Interviewer: A lysine sits at the edge of a hydrophobic patch on our target, an MBL fold metallo-hydrolase from a Dehalococcoidia bacterium. A 64-residue minibinder is modelled across that patch.

The target sequence is: MGSGIKLEVLNPPEGLFEETSHDVDNNGVVLRLTWGKVSFLFTADIREEAEFELIRQRANLKSTVLKVAHHGSETSTSQQFLAAVAPEVAVISVGADNTFGHPGPEVVERLIDRLGKGNVYRTDEDGTIEFITDGESLWVRTGS

The starting binder is: QRTYEFNDQPFELPFYFREDGNPFRLTIPFFREGNKPILRVTLEEISDEEYRRGIEKGPYYLLQ

This is the structural model for those sequences.
Amino acid sequence: MGSGIKLEVLNPPEGLFEETSHDVDNNGVVLRLTWGKVSFLFTADIREEAEFELIRQRANLKSTVLKVAHHGSETSTSQQFLAAVAPEVAVISVGADNTFGHPGPEVVERLIDRLGKGNVYRTDEDGTIEFITDGESLWVRTGS
Amino acid sequence: QRTYEFNDQPFELPFYFREDGNPFRLTIPFFREGNKPILRVTLEEISDEEYRRGIEKGPYYLLQ
């Protein structure tokens, strides 16, 4: 019996985003990793344009864990995208000594409002974040 | 859309990326503890040296 682990490539689209100031970000590779009942969505640096296109295409976005795009930048992680992903847990990769005002406070507030504060993890506060699963249950460990 | 399926063999997928210039590693090992299969997803801020050595290695580097 195989592991049953699947990795889906959801972005970039076949007809890449047009040249704009944000095409590089919006053509980032979006991956959905699934094992049994547990799934992870890795969103690279996509912005609202790519989020809305994924929703419009009816991409299979629903996932247990969301890795938040673009270190929690305000240009990403729209309400509509969060509703489509419907995560139970979110994680933000943000440097311990970042000086860029990230994660954006409105993005963090949006995540906490949907998920609860205990289900939002940030590397700058929680250290290394580890998700452990057997395909049915999900556990989280932090390095703080 | 492309879909990759993994067999029952152990594997590890390391991904390296930067956020605001700060280097990170996302590691996805699948392995067995005894007869129990376990998937682990680890997100970790790393040193610049670890990042540079990681992206030199080969086929598991994820470009963001």

Designer: All structures and binding effects here are computed predictions, with no experimental measurements behind them. Substitutions are always in the binder, and each mutant is compared with the baseline, the best design so far.

Interviewer: Take Y4F+E19A+N22K+L62K. Binder E19 forms a salt bridge with that lysine, K67, and hydrogen bonds with target H71 and S93. Y4 and N22 touch target V9 and G95 respectively, while L62 has no steady partner. Would this strengthen the grip?

Designer: No, the predicted grip weakens, so the baseline stays. A19 still touches target H71 but loses the polar bonds, and F4 loses its contact with V9. K22 gains a salt bridge to target D97. Losing the glutamate's network may outweigh that gain, though no substitution is isolated.

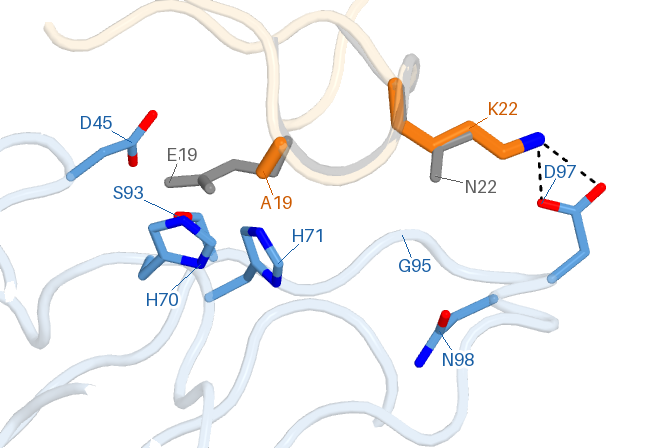
E19A and N22K near target H71, S93, G95 and D97, with old side chains gray, new ones orange and target residues blue. Throughout, dashed lines are the polar contacts of just the one model drawn; only those that persist from model to model count as bonds in the text.

Interviewer: Binder P37, in the fourth strand, rests against target W35. Does P37Q raise, lower or preserve binding?

Designer: It raises predicted binding and becomes the baseline. Q37 still meets W35, while binder R40 shifts its packing from target E130 to I132. Glutamine probably suits a strand better than proline, which restricts the backbone and lacks an amide hydrogen.

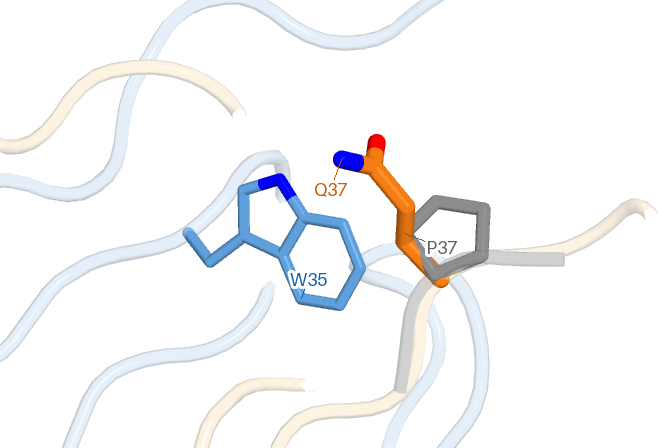
P37Q beside target W35.

Interviewer: In the second strand, binder F15 lies against target L31. In which direction does F15M push binding?

Designer: Sharply downward, in the prediction. Methionine still reaches L31, so the contacts alone don't explain the drop. A broad, rigid ring may fill that space better than a flexible chain.

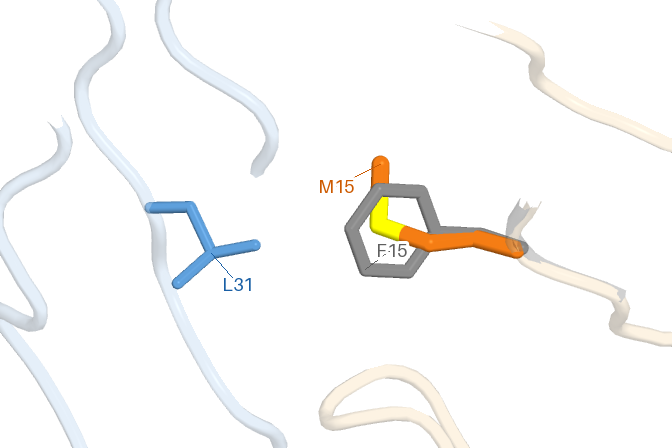
F15M beside target L31.

Interviewer: Binder S47 sits in a loop with no lasting target contact. How does S47T change affinity?

Designer: Predicted affinity is about unchanged, and we keep serine. Threonine finds no partner either, so its extra methyl group presumably has little to act on.

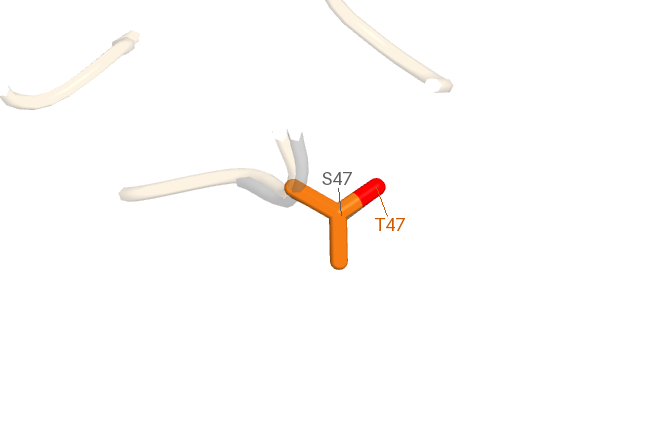
S47T, with no target residue near enough to draw.

Interviewer: Consider T3Y+N22H+L39R+E45Y. Binder T3 touches target K6 and E8, N22 and E45 meet target G95, and L39 lies against target W35 and T133. Would this make the binder better?

Designer: Probably not; it is predicted to be far worse, and the binder cannot be placed reliably. Putting a charged arginine in leucine's hydrophobic seat is one plausible cause, but the other substitutions could contribute.

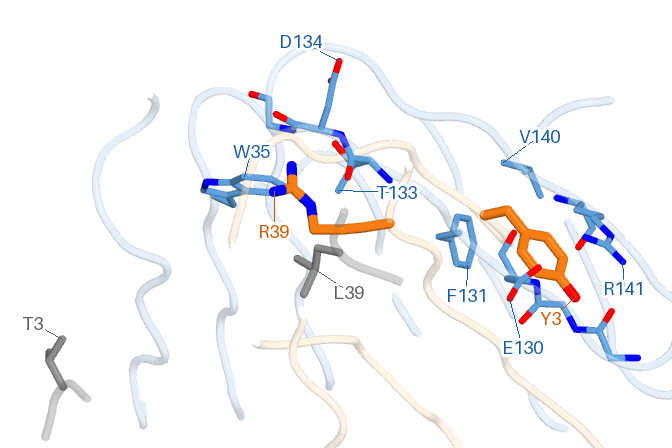
L39R and T3Y laid onto the earlier design's pose, with target residues including W35, F131 and T133.

Interviewer: Binder F17, in the second strand, leans on target K67 and S93. Would F17E strengthen the grip?

Designer: No, the modelled grip is much weaker. E17 forms a salt bridge with K67 and a hydrogen bond with S93, but sits near the target's negatively charged D45. Binder E19 gives up K67 and moves toward target V94, G95 and N98. The mutant seems to trade one salt bridge for another while losing the ring's packing.

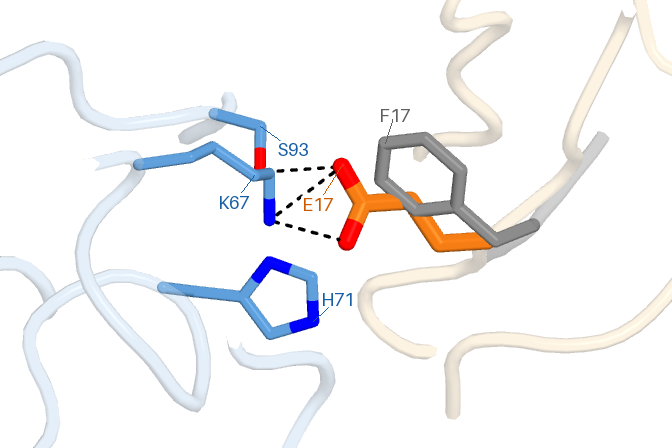
F17E among target K67, H71 and S93.

Interviewer: Now F24D+L26F+L43V+L63F. Binder F24 covers target S93, V94, G95 and T123, and L43 meets target V91, S93 and T123. L26 touches target F42, and L63 grazes target G28 and A44. Is binding raised, lowered or preserved?

Designer: Greatly lowered, by prediction, with no dependable bound arrangement. Introducing a charge while resizing nearby hydrophobic side chains probably spoils the fit, although the blame cannot be divided.

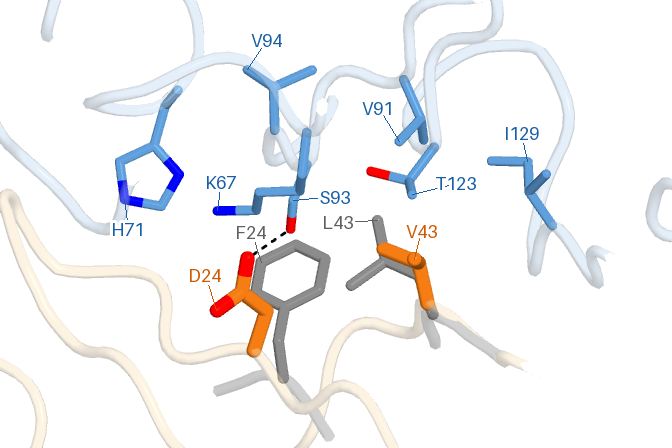
L43V and F24D near target V91, S93, V94 and T123.

Interviewer: In E19I+I38H+R40I+V41Y, the old E19 bonds with target K67, H71 and S93, and I38 only skims the surface. R40 pairs with target E130, and V41 nestles against target F40, F42 and F131. Which way does binding go?

Designer: Steeply downward in the prediction, and the binder's position becomes uncertain. Tyrosine may be too large for valine's space, and the isoleucines cannot make salt bridges. Either could matter.

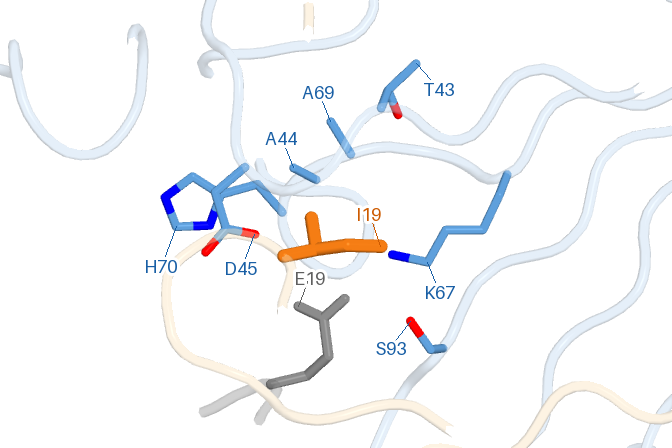
E19I laid onto the earlier design's pose, near target D45, K67 and S93.

Interviewer: How does V41A alone, facing those same target phenylalanines, change affinity?

Designer: It lowers computed affinity a great deal. A41 keeps the backbone hydrogen bond to target F131 and still touches F40, but loses packing against F42 and F131. Alanine probably leaves a hollow that strand pairing cannot make up for.

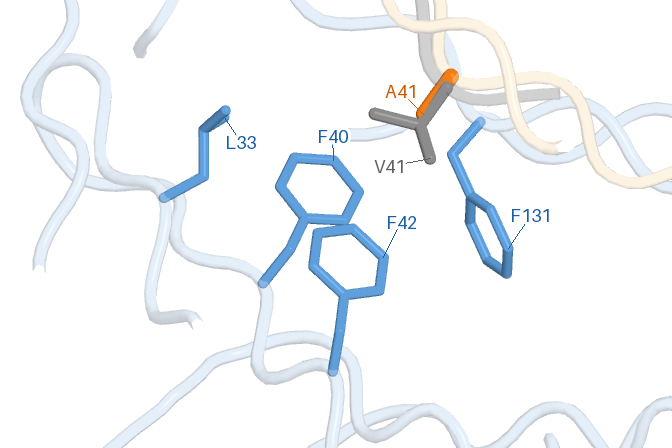
V41A among target L33, F40, F42 and F131.

Interviewer: Binder L39 touches target W35 and T133, and pairs with the backbone of T133. Would L39S make the binder better?

Designer: Probably not; the prediction is far worse. Serine retains the backbone bond and contact with W35 but loses the packing against T133. A small polar group probably covers this hydrophobic surface poorly.

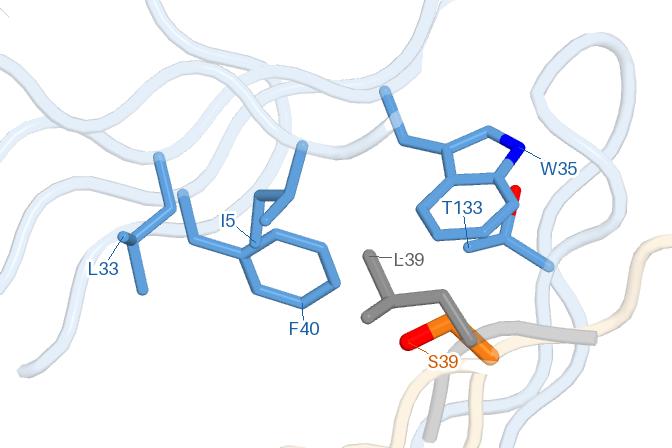
L39S near target I5, L33, W35 and T133.

Interviewer: Return to binder F24, in the third strand, spread over target S93, V94, G95 and T123. Would F24N alone strengthen the grip?

Designer: No, the predicted grip is far weaker, and no trustworthy placement emerges. This isolates the position and suggests that the ring supplies a broad packing surface that a small amide cannot replace.

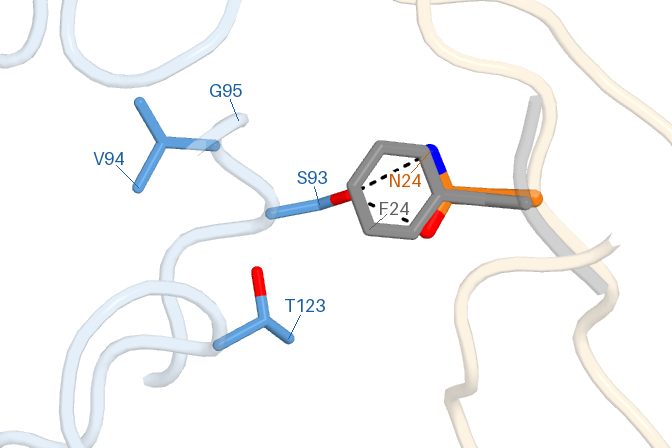
F24N beside target S93, V94, G95 and T123.

Interviewer: Take F17E+N22R+P29A+Q64N. Binder F17 meets target K67 and S93, N22 touches target G95, P29 has no steady partner, and Q64 brushes target V24, D25 and D45. Does this raise, lower or preserve binding?

Designer: It raises predicted binding, and all four join P37Q in the baseline. E17 bonds with target K67 and S93 and touches H71, though D45 remains close. R22 keeps the G95 contact, A29 has no partner, and N64 hydrogen bonds to D45. Binder E19 again moves toward target V94, G95 and N98.

F17E alone produces that same shift and fares badly, so its companions seem to matter. The new bond from N64, or relief from a strand proline, might help, but neither is isolated.

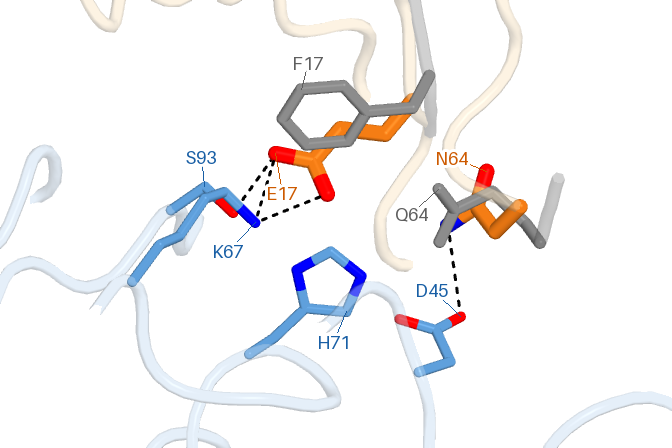
F17E and Q64N with target D45, K67, H71 and S93.

Interviewer: Binder K57 lies in the helix, without a steady target contact. How does K57E change affinity?

Designer: Expected affinity stays about level, so lysine remains. E57 also makes no lasting contact, which probably explains why reversing the charge matters so little.

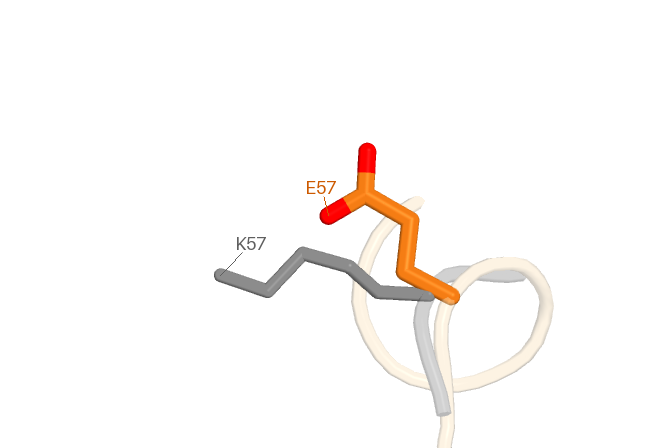
K57E, with no target residue close enough to show.

Interviewer: Consider F24E+R40Y+T42Y+L43F. Binder F24 and L43 share target S93 and T123, R40 forms a salt bridge with target E130, and T42 grazes that same strand. Would this make the binder better?

Designer: Probably not; it is predicted to be worse. E24 makes only glancing contact, and F43 leaves S93 and T123 while reaching target F42 and F131. Both tyrosines touch E130, but the salt bridge is gone. Uncovering the patch around T123 is a likely cost, consistent with the other mutants that replace F24.

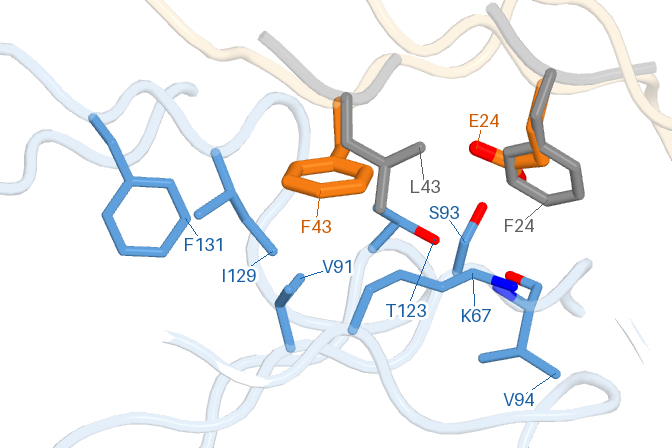
L43F and F24E near target V91, S93, T123 and F131.

Interviewer: Binder P14, in the second strand, has no regular partner on the target. In which direction does P14N push binding?

Designer: Nowhere much; predicted binding stays put, and so does the baseline. N14 gains no contact, while binder F6 and N7 lose hydrogen bonds to target S3 at little apparent cost. Removing a strand proline does not seem to help automatically.

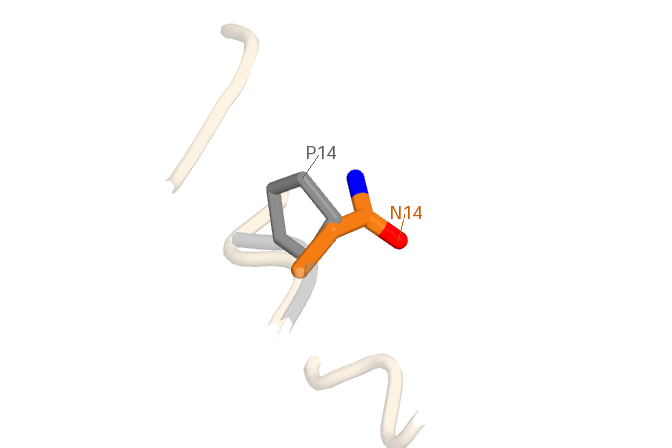
P14N, with no target residue within drawing distance.

Interviewer: In D20N+L39I+R40V+L63W, the old D20 meets target N98, T99 and F100, and L39 touches target L33, W35 and T133. R40 pairs with target E130, while L63 makes only light contact. Would this strengthen the grip?

Designer: No, modelled binding stays roughly where it is, and nothing is carried forward. N20 trades hydrogen bonds with target T99 for one with H102. I39 keeps W35 and T133, V40 loses the salt bridge, and W63 settles against target F42, A44 and K67. Gains and losses may cancel, with isoleucine plausibly preserving leucine's hydrophobic role.

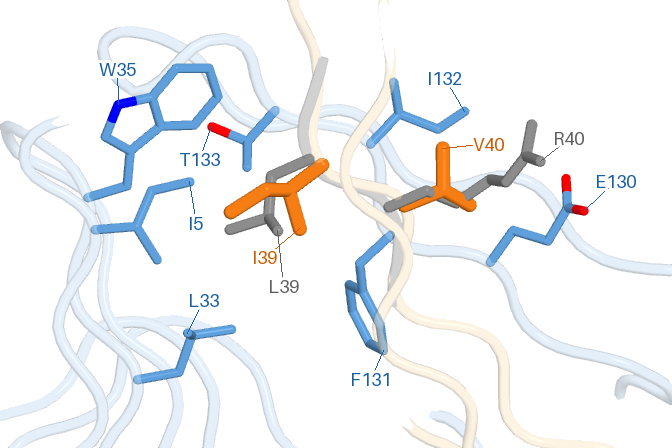
L39I and R40V near target I5, W35, E130, I132 and T133.

Interviewer: Now D8F+E17T+E19H+R40Y. Binder D8 brushes the target's amino terminus, E17 and R40 pair with target K67 and E130 respectively, and E19 hydrogen bonds to target G95, N98 and H102. Is binding raised, lowered or preserved?

Designer: Lowered, according to the prediction. F8 gains contact with target S3, G4 and W35, but T17 has no steady partner. H19 sits against target H71 and S93 without the glutamate's loop bonds, and Y40 lacks the salt bridge. The polar losses probably outweigh the added packing.

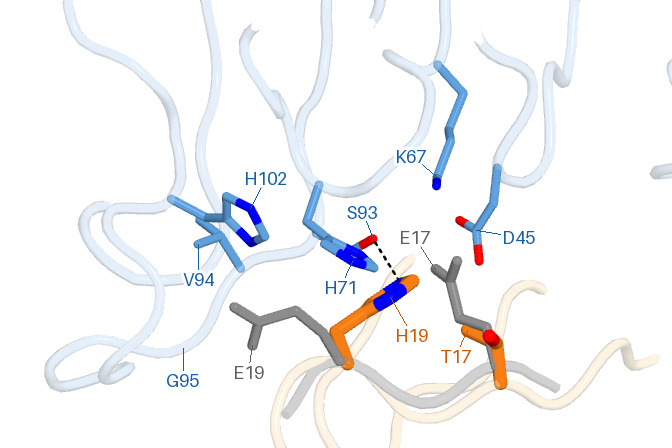
E19H and E17T among target K67, H71, S93, G95 and H102.

Interviewer: Binder R2, in the first strand, lies against target V9 and pairs with its backbone. How does R2F change affinity?

Designer: Predicted affinity is essentially unchanged, so arginine stays. F2 keeps both interactions. Elsewhere, binder Y4 loses contact with V9 and R22 gains a salt bridge to target D97. The backbone pairing may matter more here than the side chain.

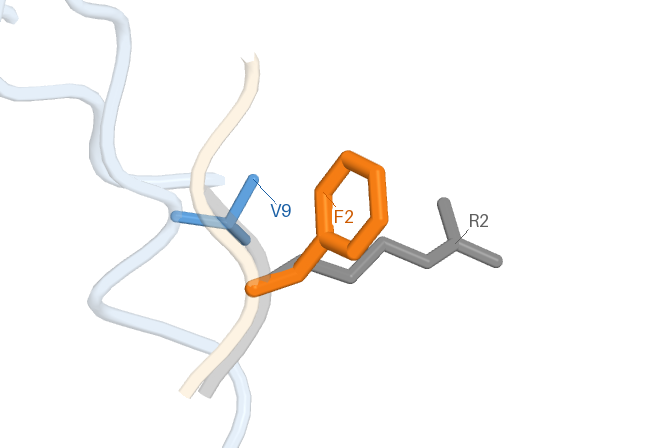
R2F beside target V9.

Interviewer: Which design comes out best overall?

Designer: The one carrying F17E+N22R+P29A+P37Q+Q64N. It is predicted to bind far better than the start, and its interface is modelled with confidence.

Its sequence is: QRTYEFNDQPFELPFYEREDGRPFRLTIAFFREGNKQILRVTLEEISDEEYRRGIEKGPYYLLN

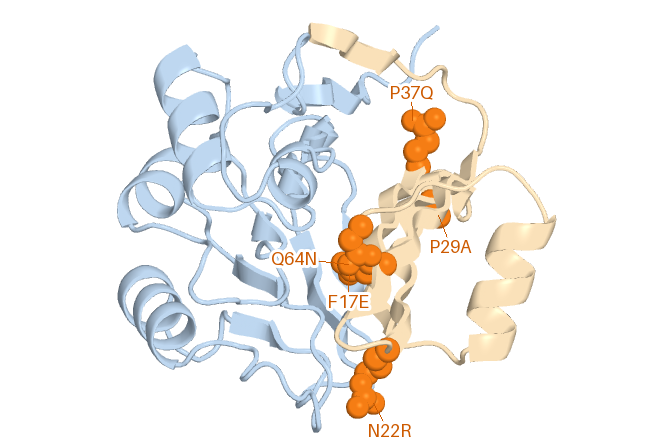
The final complex, with the target pale blue, the binder pale orange and side chains that differ from the start as orange spheres.

Interviewer: What does this target want from a binder?

Designer: The predictions favor hydrophobic packing framed by strand pairing, with binder positions 2, 4 and 6 along the target's amino-terminal segment and 39, 41 and 43 along target T133, F131 and I129. Single substitutions give the clearest support for phenylalanine at 15 against target L31, phenylalanine at 24 over target V94 and T123, and valine at 41 against target F40 and F42. Beside target W35, they favor leucine at 39, with isoleucine apparently tolerated, and glutamine over proline at 37. Leucine at 43 looks worth keeping, though it only changes alongside other residues.

Around target K67, D45 and the nearby loops, the favored arrangement has glutamates at binder 17 and 19, accompanied by R22, A29 and N64. The predictions argue against installing E17 alone, stripping that polar network, or replacing the hydrophobic anchors with smaller, more flexible or polar side chains.